Substitutions in a minibinder against a DUF7689 protein

The target is a DUF7689 domain-containing protein from a Gemmataceae bacterium.

Target sequence: MTDPLKHLEEIFPNLAGVGYTPKSEKSAICNCIAYAAGDETRRWTGYRDLDYHWPEGAQEGLTLDALVSAFAALGYSICDGGNFEADFEKAALYADKGGWWTHAAKQCDDDQWTSKLGSLEDIVHRTPEAVAGPDPAYGEIACYMKRKRSE

Starting binder sequence: QSRRYRVRLTVSDSEAARRAAEEMRELSRSDEELREAVEELLEENDFDEEDGAEVEVELDEDRLEALMKAFAIARAAVNDQDYPPRLRMEVEEV

Predicted complex (target, then binder):
Amino acid sequence: MTDPLKHLEEIFPNLAGVGYTPKSEKSAICNCIAYAAGDETRRWTGYRDLDYHWPEGAQEGLTLDALVSAFAALGYSICDGGNFEADFEKAALYADKGGWWTHAAKQCDDDQWTSKLGSLEDIVHRTPEAVAGPDPAYGEIACYMKRKRSE
Amino acid sequence: QSRRYRVRLTVSDSEAARRAAEEMRELSRSDEELREAVEELLEENDFDEEDGAEVEVELDEDRLEALMKAFAIARAAVNDQDYPPRLRMEVEEV
């Protein structure tokens, strides 16, 4: 019998070596960007539209700068890395070689990360590099951002 | 002085290509600049059922900006329900 998650390892070349587990819950309402931002109620697409969300005041578009501005609108600031800091929540922002955003991952309340992978099950993965890699993976981690935890 | 961009659109199969084209054309109906960019990209696209399609066009900044909006919406319609992404775009300044 084939491992039901083997397909993910074919898409994400680092996944098996890094380590990951599937989550039991998933949402069809939000996408990976919204999920990393903590908004499980809408899809964040890069443009403010009637059916889609992008934070007010954030730069619109698919460039990395636009994605950074969206997380900045939520109080995040660029930080040096993905090391766990108990007083902060962090996001990792991914881009392709052209500088267009592809994905965002959210740091858990420990040193692990969680990602929504389109229509597939959400996962927890040990490092943000787990979902990086050449197309169809998410390219490179372009930056990390953090904000203080509310609690 | 207008910057030029090479845009490559890739679709994995003819269903994704048809859906992406339908969304882009619908969004572009009332905006001539957007319509021109969309038609330039799509009319040279000969989508196959199994091998997918790859189209490449060179655009100025205004047309690229218009196309990026149409693409973002088409991506949401085509890709959000399936992974790996069936519709992809690469942009490179030339």
């Amino acid at each position: 019998m084939t491992d039901p998650l083997k397909h993910l390892e074919e898409i994400f070349p680092n996944l098996a070596g890094v380590g990951y587990t599937p989550k039991s819950e998933k949402s069809a309402i939000c996408n990976c960007i919204a999920y990393a931002a903590g908004d499980e109620t809408r899809r964040w697409t890069g443009y403010r539209d009637l059916d889609y969300h992008w934070p007010e005041g954030a730069q619109e578009g698919l460039t990395l700068d636009a994605l950074v501005s969206a997380f900045a609108a939520l109080g995040y600031s660029i930080c040096d890395g993905g090391n766990f800091e108990a007083d902060f929540e962090k996001a990792a922002l991914y881009a392709d070689k052209g500088g267009w955003w592809t994905h965002a991952a959210k740091q858990c309340d420990d040193d692990q990360w969680t990602s929504k992978l389109g229509s597939l099950e959400d996962i927890v993965h040990r490092t943000p590099e787990a979902v990086a890699g050449p197309d169809p993976a998410y390219g490179e981690i372009a930056c990390y951002m953090k904000r203080k935890r509310s609690e | 002085q207008s910057r030029r961009y090479r845009v490559r659109l890739t679709v994995s199969d003819s269903e994704a290509a048809r859906r992406a084209a339908e969304e882009m054309r619908e969004l572009s109906r009332s905006d001539e600049e957007l319509r021109e960019a969309v038609e330039e990209l799509l009319e040279e696209n000969d989508f196959d059922e199994e091998d997918g399609a790859e189209v490449e066009v060179e655009l100025d900044e205004d047309r690229l900006e218009a196309l990026m909006k149409a693409f973002a919406i088409a991506r949401a319609a085509v890709n959000d329900q399936d992974y790996p992404p069936r519709l992809r775009m690469e942009v490179e300044e030339v």

Every structure and outcome here is a computed prediction, with nothing measured in a lab.

The first variant, M89L, is predicted to bind about as well as the starting binder, which remains the parent sequence. M89, in the binder's third strand, has no stable contact with the target, and leucine only grazes target D96 and W100.

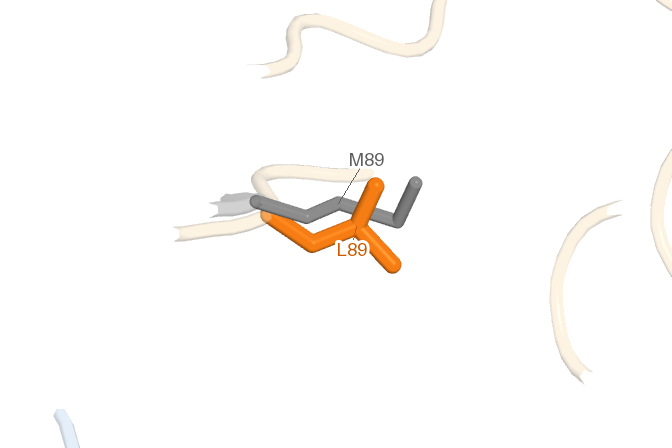
Binder substitution M89L, with the old side chain gray and the new one orange; target residues, otherwise blue, are too distant to appear. Throughout, dashed lines are the polar contacts of just the one model drawn; the description keeps to bonds found in a majority of the models.

With K69G, in binder helix 3, predicted affinity falls sharply. The lysine rests against target Y47, whereas the glycine variant cannot be placed on the target with confidence. Removing the side chain probably costs that packing, and glycine may also loosen the helix.

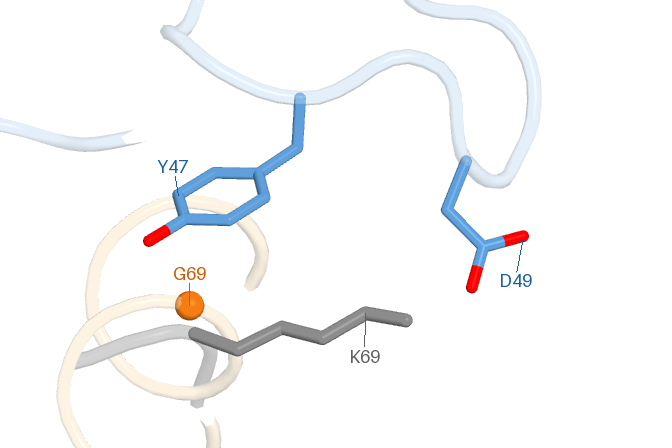
Binder substitution K69G beside target Y47 and D49.

Together, M68W, K69I and P84M are expected to reduce affinity. In the parent sequence, M68 lies against target L62 and W100, K69 against target Y47, and the loop residue P84 against target I11 and P136. The variant yields no reliable bound structure, and the loss cannot be assigned to any one substitution.

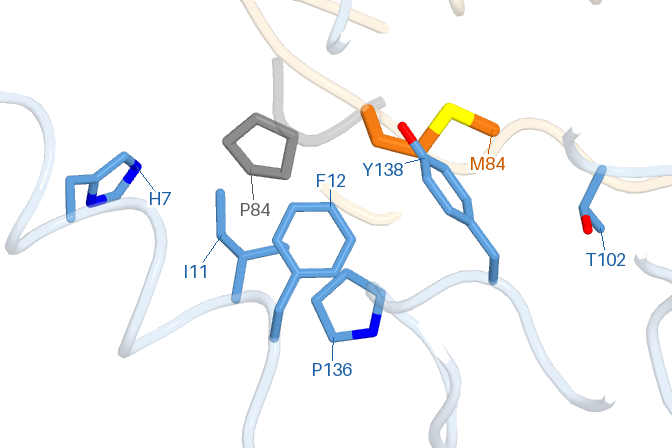
Binder substitution P84M among target residues including I11, F12, P136 and Y138.

A variant carrying L27F, Q81E and Y83E is predicted to bind worse. L27, in binder helix 1, has no lasting target contact, but Q81 makes a backbone hydrogen bond to target S119. Binder Y83 nestles against target I11, F12 and Y138 and hydrogen-bonds to the backbone of P136. Glutamate may suit that largely nonpolar patch poorly, though the variant's placement is too uncertain to tell.

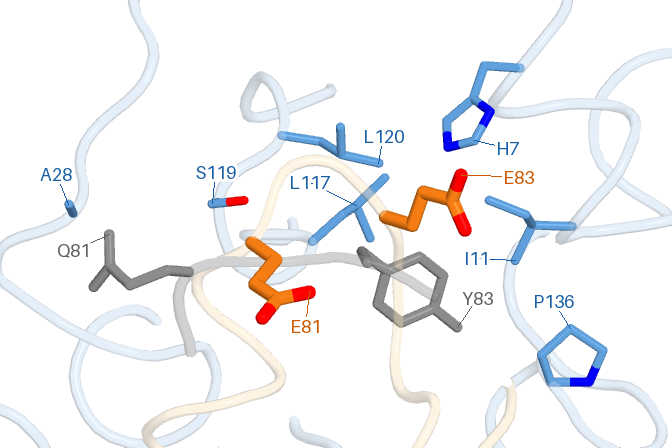
Binder substitutions Y83E and Q81E near target I11, L117, S119, L120 and P136.

M68W on its own is expected to hurt binding. Methionine fits against target L62 and W100, while tryptophan leaves the binder without a well-defined position. Its large, rigid ring may be too bulky for this spot, which could also contribute to the earlier result for M68W with K69I and P84M.

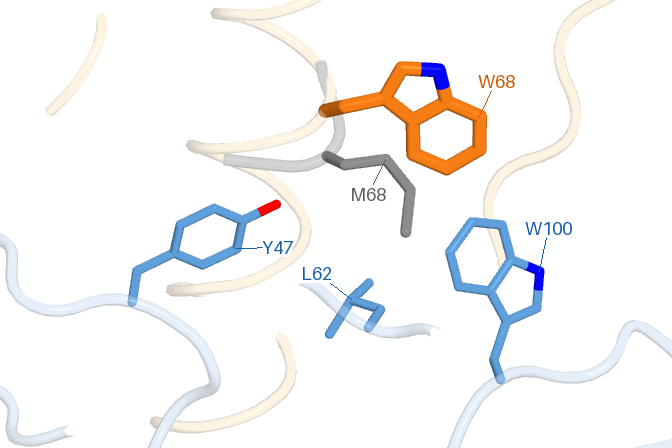
Binder substitution M68W with target Y47, L62 and W100.

Pairing K69R with P85R raises predicted affinity, and this variant becomes the parent sequence. Binder R69 keeps the contact with target Y47 and adds a hydrogen bond to the backbone of R48 and a salt bridge to E60. In the binder's loop, P85 only brushes target P136, whereas R85 forms salt bridges with target D96 and D135 and lies along T102, P136 and Y138. Long, positive side chains seem well matched to these acidic surroundings, though their separate contributions are unknown. Nearby, binder P84 takes over target F12 and Y138 from binder Y83, and binder M68 loses target L62.

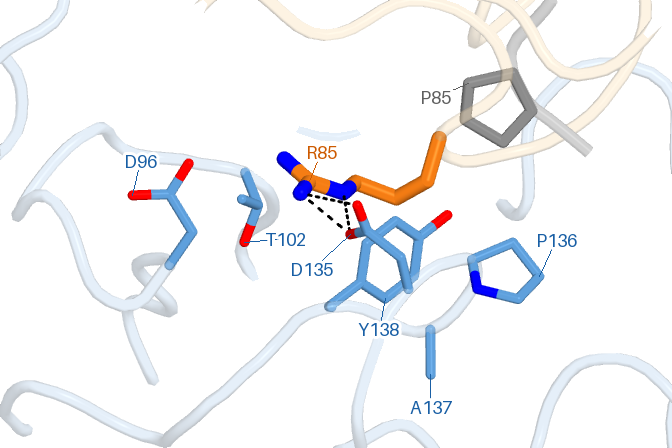
Binder substitution P85R among target D96, T102, D135, P136, A137 and Y138.

E23T with N79F leaves predicted affinity essentially unchanged, so neither is kept. Binder E23, in helix 1, skims target Y52, and binder N79, in helix 3, skims target G118; neither replacement holds a contact. Binder A77 and M89 gain packing on target Y52 and W100, respectively, to no evident net benefit.

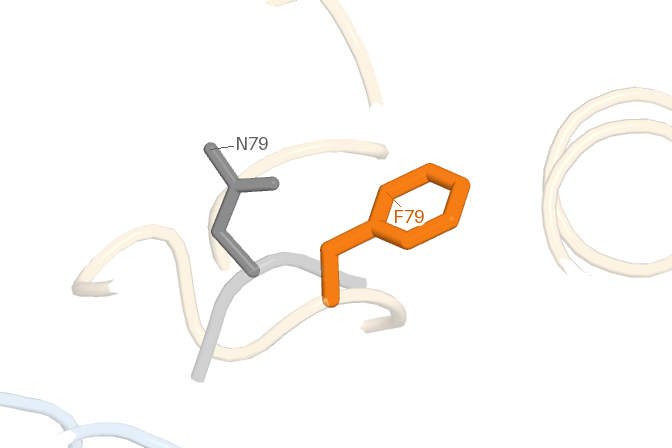
Binder substitution N79F, with no target residue near enough to show.

The helix 3 combination M68L, A76D and N79E is expected to enhance affinity greatly, and it becomes the parent sequence. Where A76 simply touches target T45, aspartate keeps that contact and adds a hydrogen bond to target N31 and a salt bridge to R43. Binder L68 stays against target W100, and E79 only grazes target G118 and S119. Elsewhere, binder F71 and M89 gain target W100, while binder A72 loses target L62 and binder R85 loses target P136. Giving the target's arginine and asparagine a carboxylate partner is a plausible reason for the gain, but A76D is not tested alone.

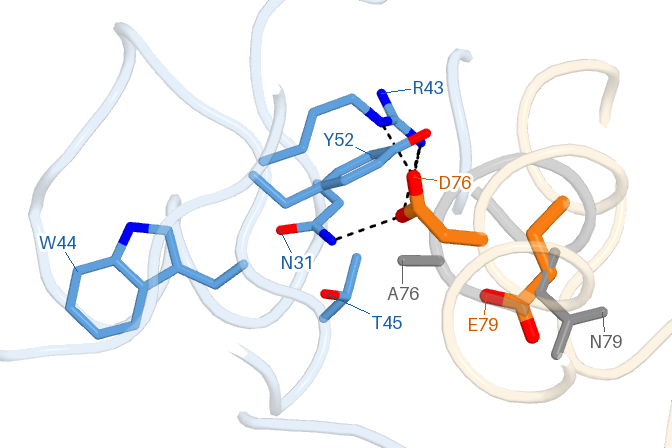
Binder substitutions A76D and N79E with target N31, R43, W44, T45 and Y52.

The variant with R75W and P84F is predicted to bind much worse. Binder R75, in helix 3, lies against target W101 and hydrogen-bonds to its backbone, while tryptophan makes only glancing contact with W101 and T102. At binder position 84, phenylalanine extends the contact from target I11 to F12, L117 and Y138. That broader packing does not rescue the pair, perhaps because the arginine's hold matters more.

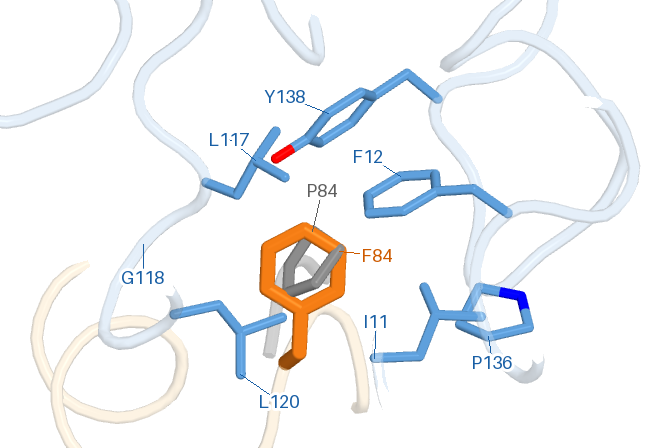
Binder substitution P84F among target residues including I11, F12, L117 and Y138.

Predicted affinity falls steeply when F71N is combined with R75H. The ring of F71, in binder helix 3, covers target L62 and W100, but the small, polar asparagine scarcely reaches L62. Histidine at binder position 75 loses the hold on target W101. New contacts elsewhere, including a backbone hydrogen bond from binder M89 to target W100, apparently do not compensate.

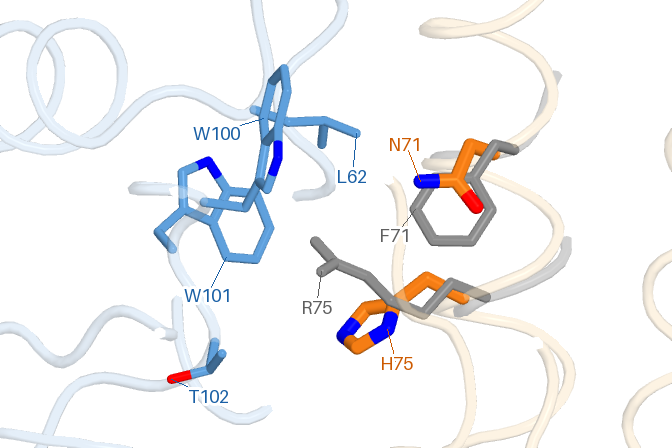
Binder substitutions F71N and R75H facing target L62, W100, W101 and T102.

A72M together with P84M is expected to hurt binding badly. In the parent sequence, A72 of helix 3 sits against target Y47 and P84 against target I11; the variant has no dependable docked arrangement. Methionine may crowd the close approach that alanine allows, although replacing the loop proline could also matter.

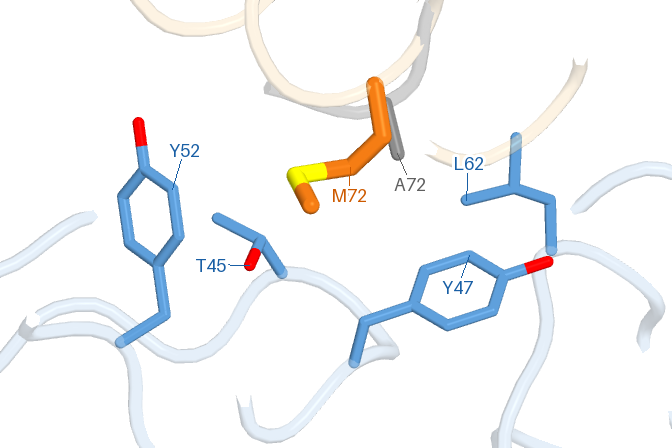
Binder substitution A72M near target T45, Y47, Y52 and L62.

With A72H, D76Q and P84W, the design is predicted to bind far worse. The binder shifts, and its H72 meets target L62 and W101 instead of Y47. Neutral Q76 retains the hydrogen bond to target N31 but loses the salt bridge to R43, and binder W84 finds no stable partner. Binder R69 also loses target E60, and binder F71 loses target L62 and W100. Despite some new contacts, the larger side chains seem to push the helix into a poorer position.

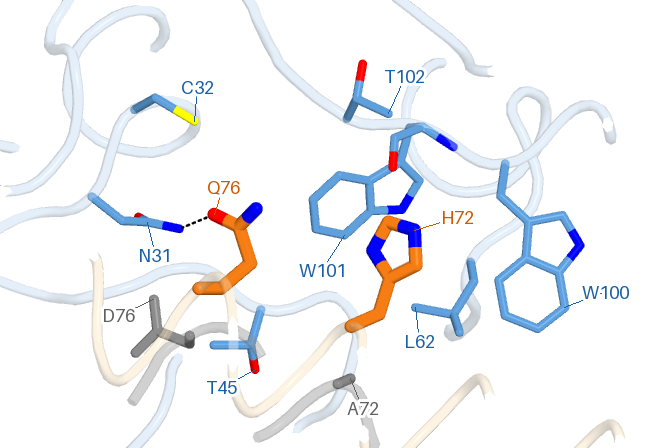
Binder substitutions D76Q and A72H with target residues including N31, T45, L62 and W101.

The single substitution R75N is expected to reduce affinity. Asparagine keeps neither the packing against target W101 nor the hydrogen bond to its backbone. Since tryptophan and histidine also fail to reproduce these contacts, the position probably needs arginine's long reach and hydrogen-bonding tip.

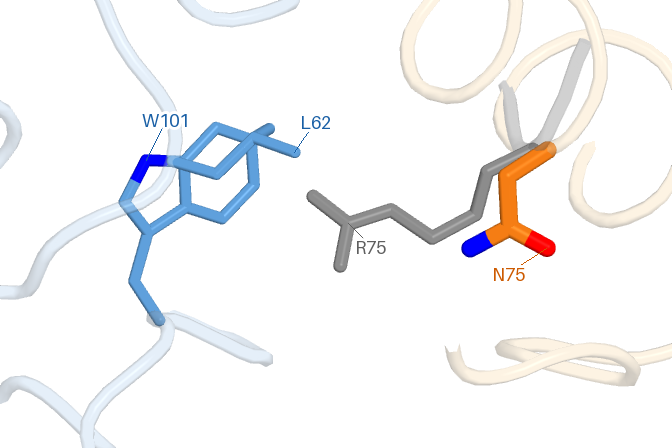
Binder substitution R75N beside target L62 and W101.

Combining F71I and R75W lowers predicted affinity. Isoleucine gives up the phenylalanine's contacts with target L62 and W100, suggesting that being hydrophobic is not enough to reach them, and tryptophan does not engage target W101. A new salt bridge from binder R69 to target D49 is among the gains that fail to offset these losses.

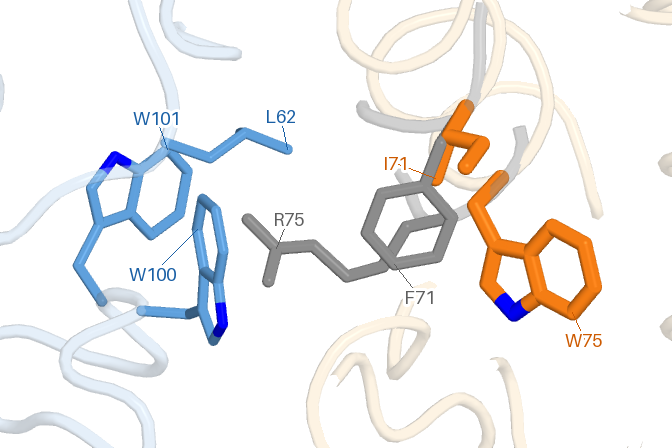
Binder substitutions F71I and R75W with target L62, W100 and W101.

For R69A with F71M, predicted affinity drops a long way. Alanine still touches target Y47 but cannot make the salt bridge to target E60 or the hydrogen bond to the R48 backbone. Methionine loses the ring's contacts with target L62 and W100. Either loss, or both, may be responsible.

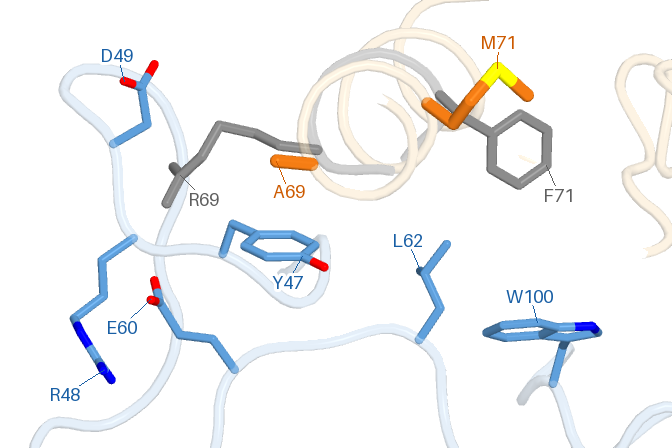
Binder substitutions R69A and F71M near target Y47, R48, D49, E60, L62 and W100.

A37V, in binder helix 2, is expected to help binding and enters the parent sequence. Neither alanine nor valine has a stable target contact, so direct contacts do not explain the gain. The effect may be indirect: binder R69 gains a salt bridge to target D49 and binder R85 regains target P136, while binder F71 loses target W100.

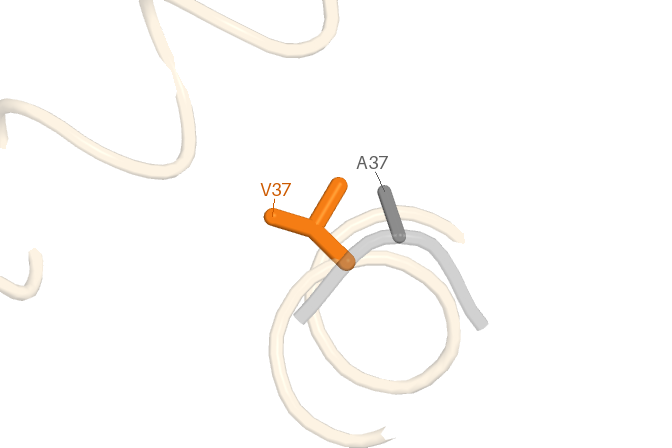
Binder substitution A37V, with no target residue within drawing range.

The variant with D82F and Y83S is predicted to bind better, and both substitutions are kept. At the end of binder helix 3, D82 only brushes target S119, whereas F82 makes a backbone hydrogen bond to it. Binder Y83 lies against target H7 and I11, but the smaller serine meets L120 instead. Binder P84 gains target L117 and L120, while binder R69 loses its bridge to target D49. A phenyl ring cannot supply the new hydrogen bond, so the pair may work by letting the loop settle differently.

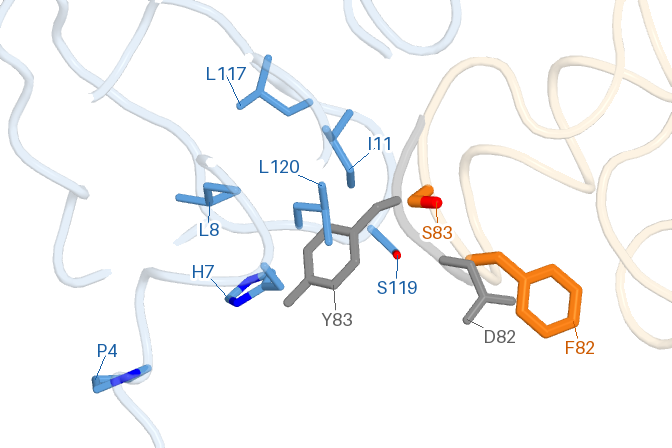
Binder substitutions Y83S and D82F with target residues including H7, I11, L117, S119 and L120.

This last variant is the best overall, carrying A37V, M68L, K69R, A76D, N79E, D82F, Y83S and P85R. It is predicted to bind far better than the starting binder, and its interface is modelled with confidence.

Final binder sequence: QSRRYRVRLTVSDSEAARRAAEEMRELSRSDEELREVVEELLEENDFDEEDGAEVEVELDEDRLEALLRAFAIARDAVEDQFSPRRLRMEVEEV

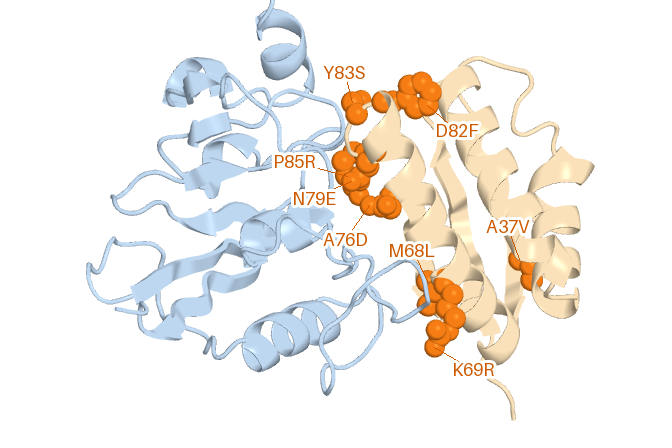
The final complex, with the target pale blue, the binder pale orange and side chains that differ from the start shown as orange spheres.

Against this target, the predictions favor an interface carried by binder helix 3 and the following loop, with charges matched to the target's. Arginine suits binder position 69, facing target Y47 and E60; position 75, against target W101; and position 85, which joins binder R88 at target D135. Aspartates at binder positions 76 and 80 pair with target R43. Of these choices, only R75 is isolated by a single substitution.

Around these charges, the predictions favor closely fitted packing: leucine or methionine at binder position 68 against target W100, phenylalanine at 71 against target L62, and a small alanine at 72 against target Y47. They also favor binder F82, S83 and P84 along target L117 to L120, and valine at binder position 37, outside the interface. They argue against tryptophan at 68, glycine at 69 and giving up the arginine at 75. On the less direct evidence of combined substitutions, they also discourage replacing F71 or P84, enlarging A72 and neutralizing D76.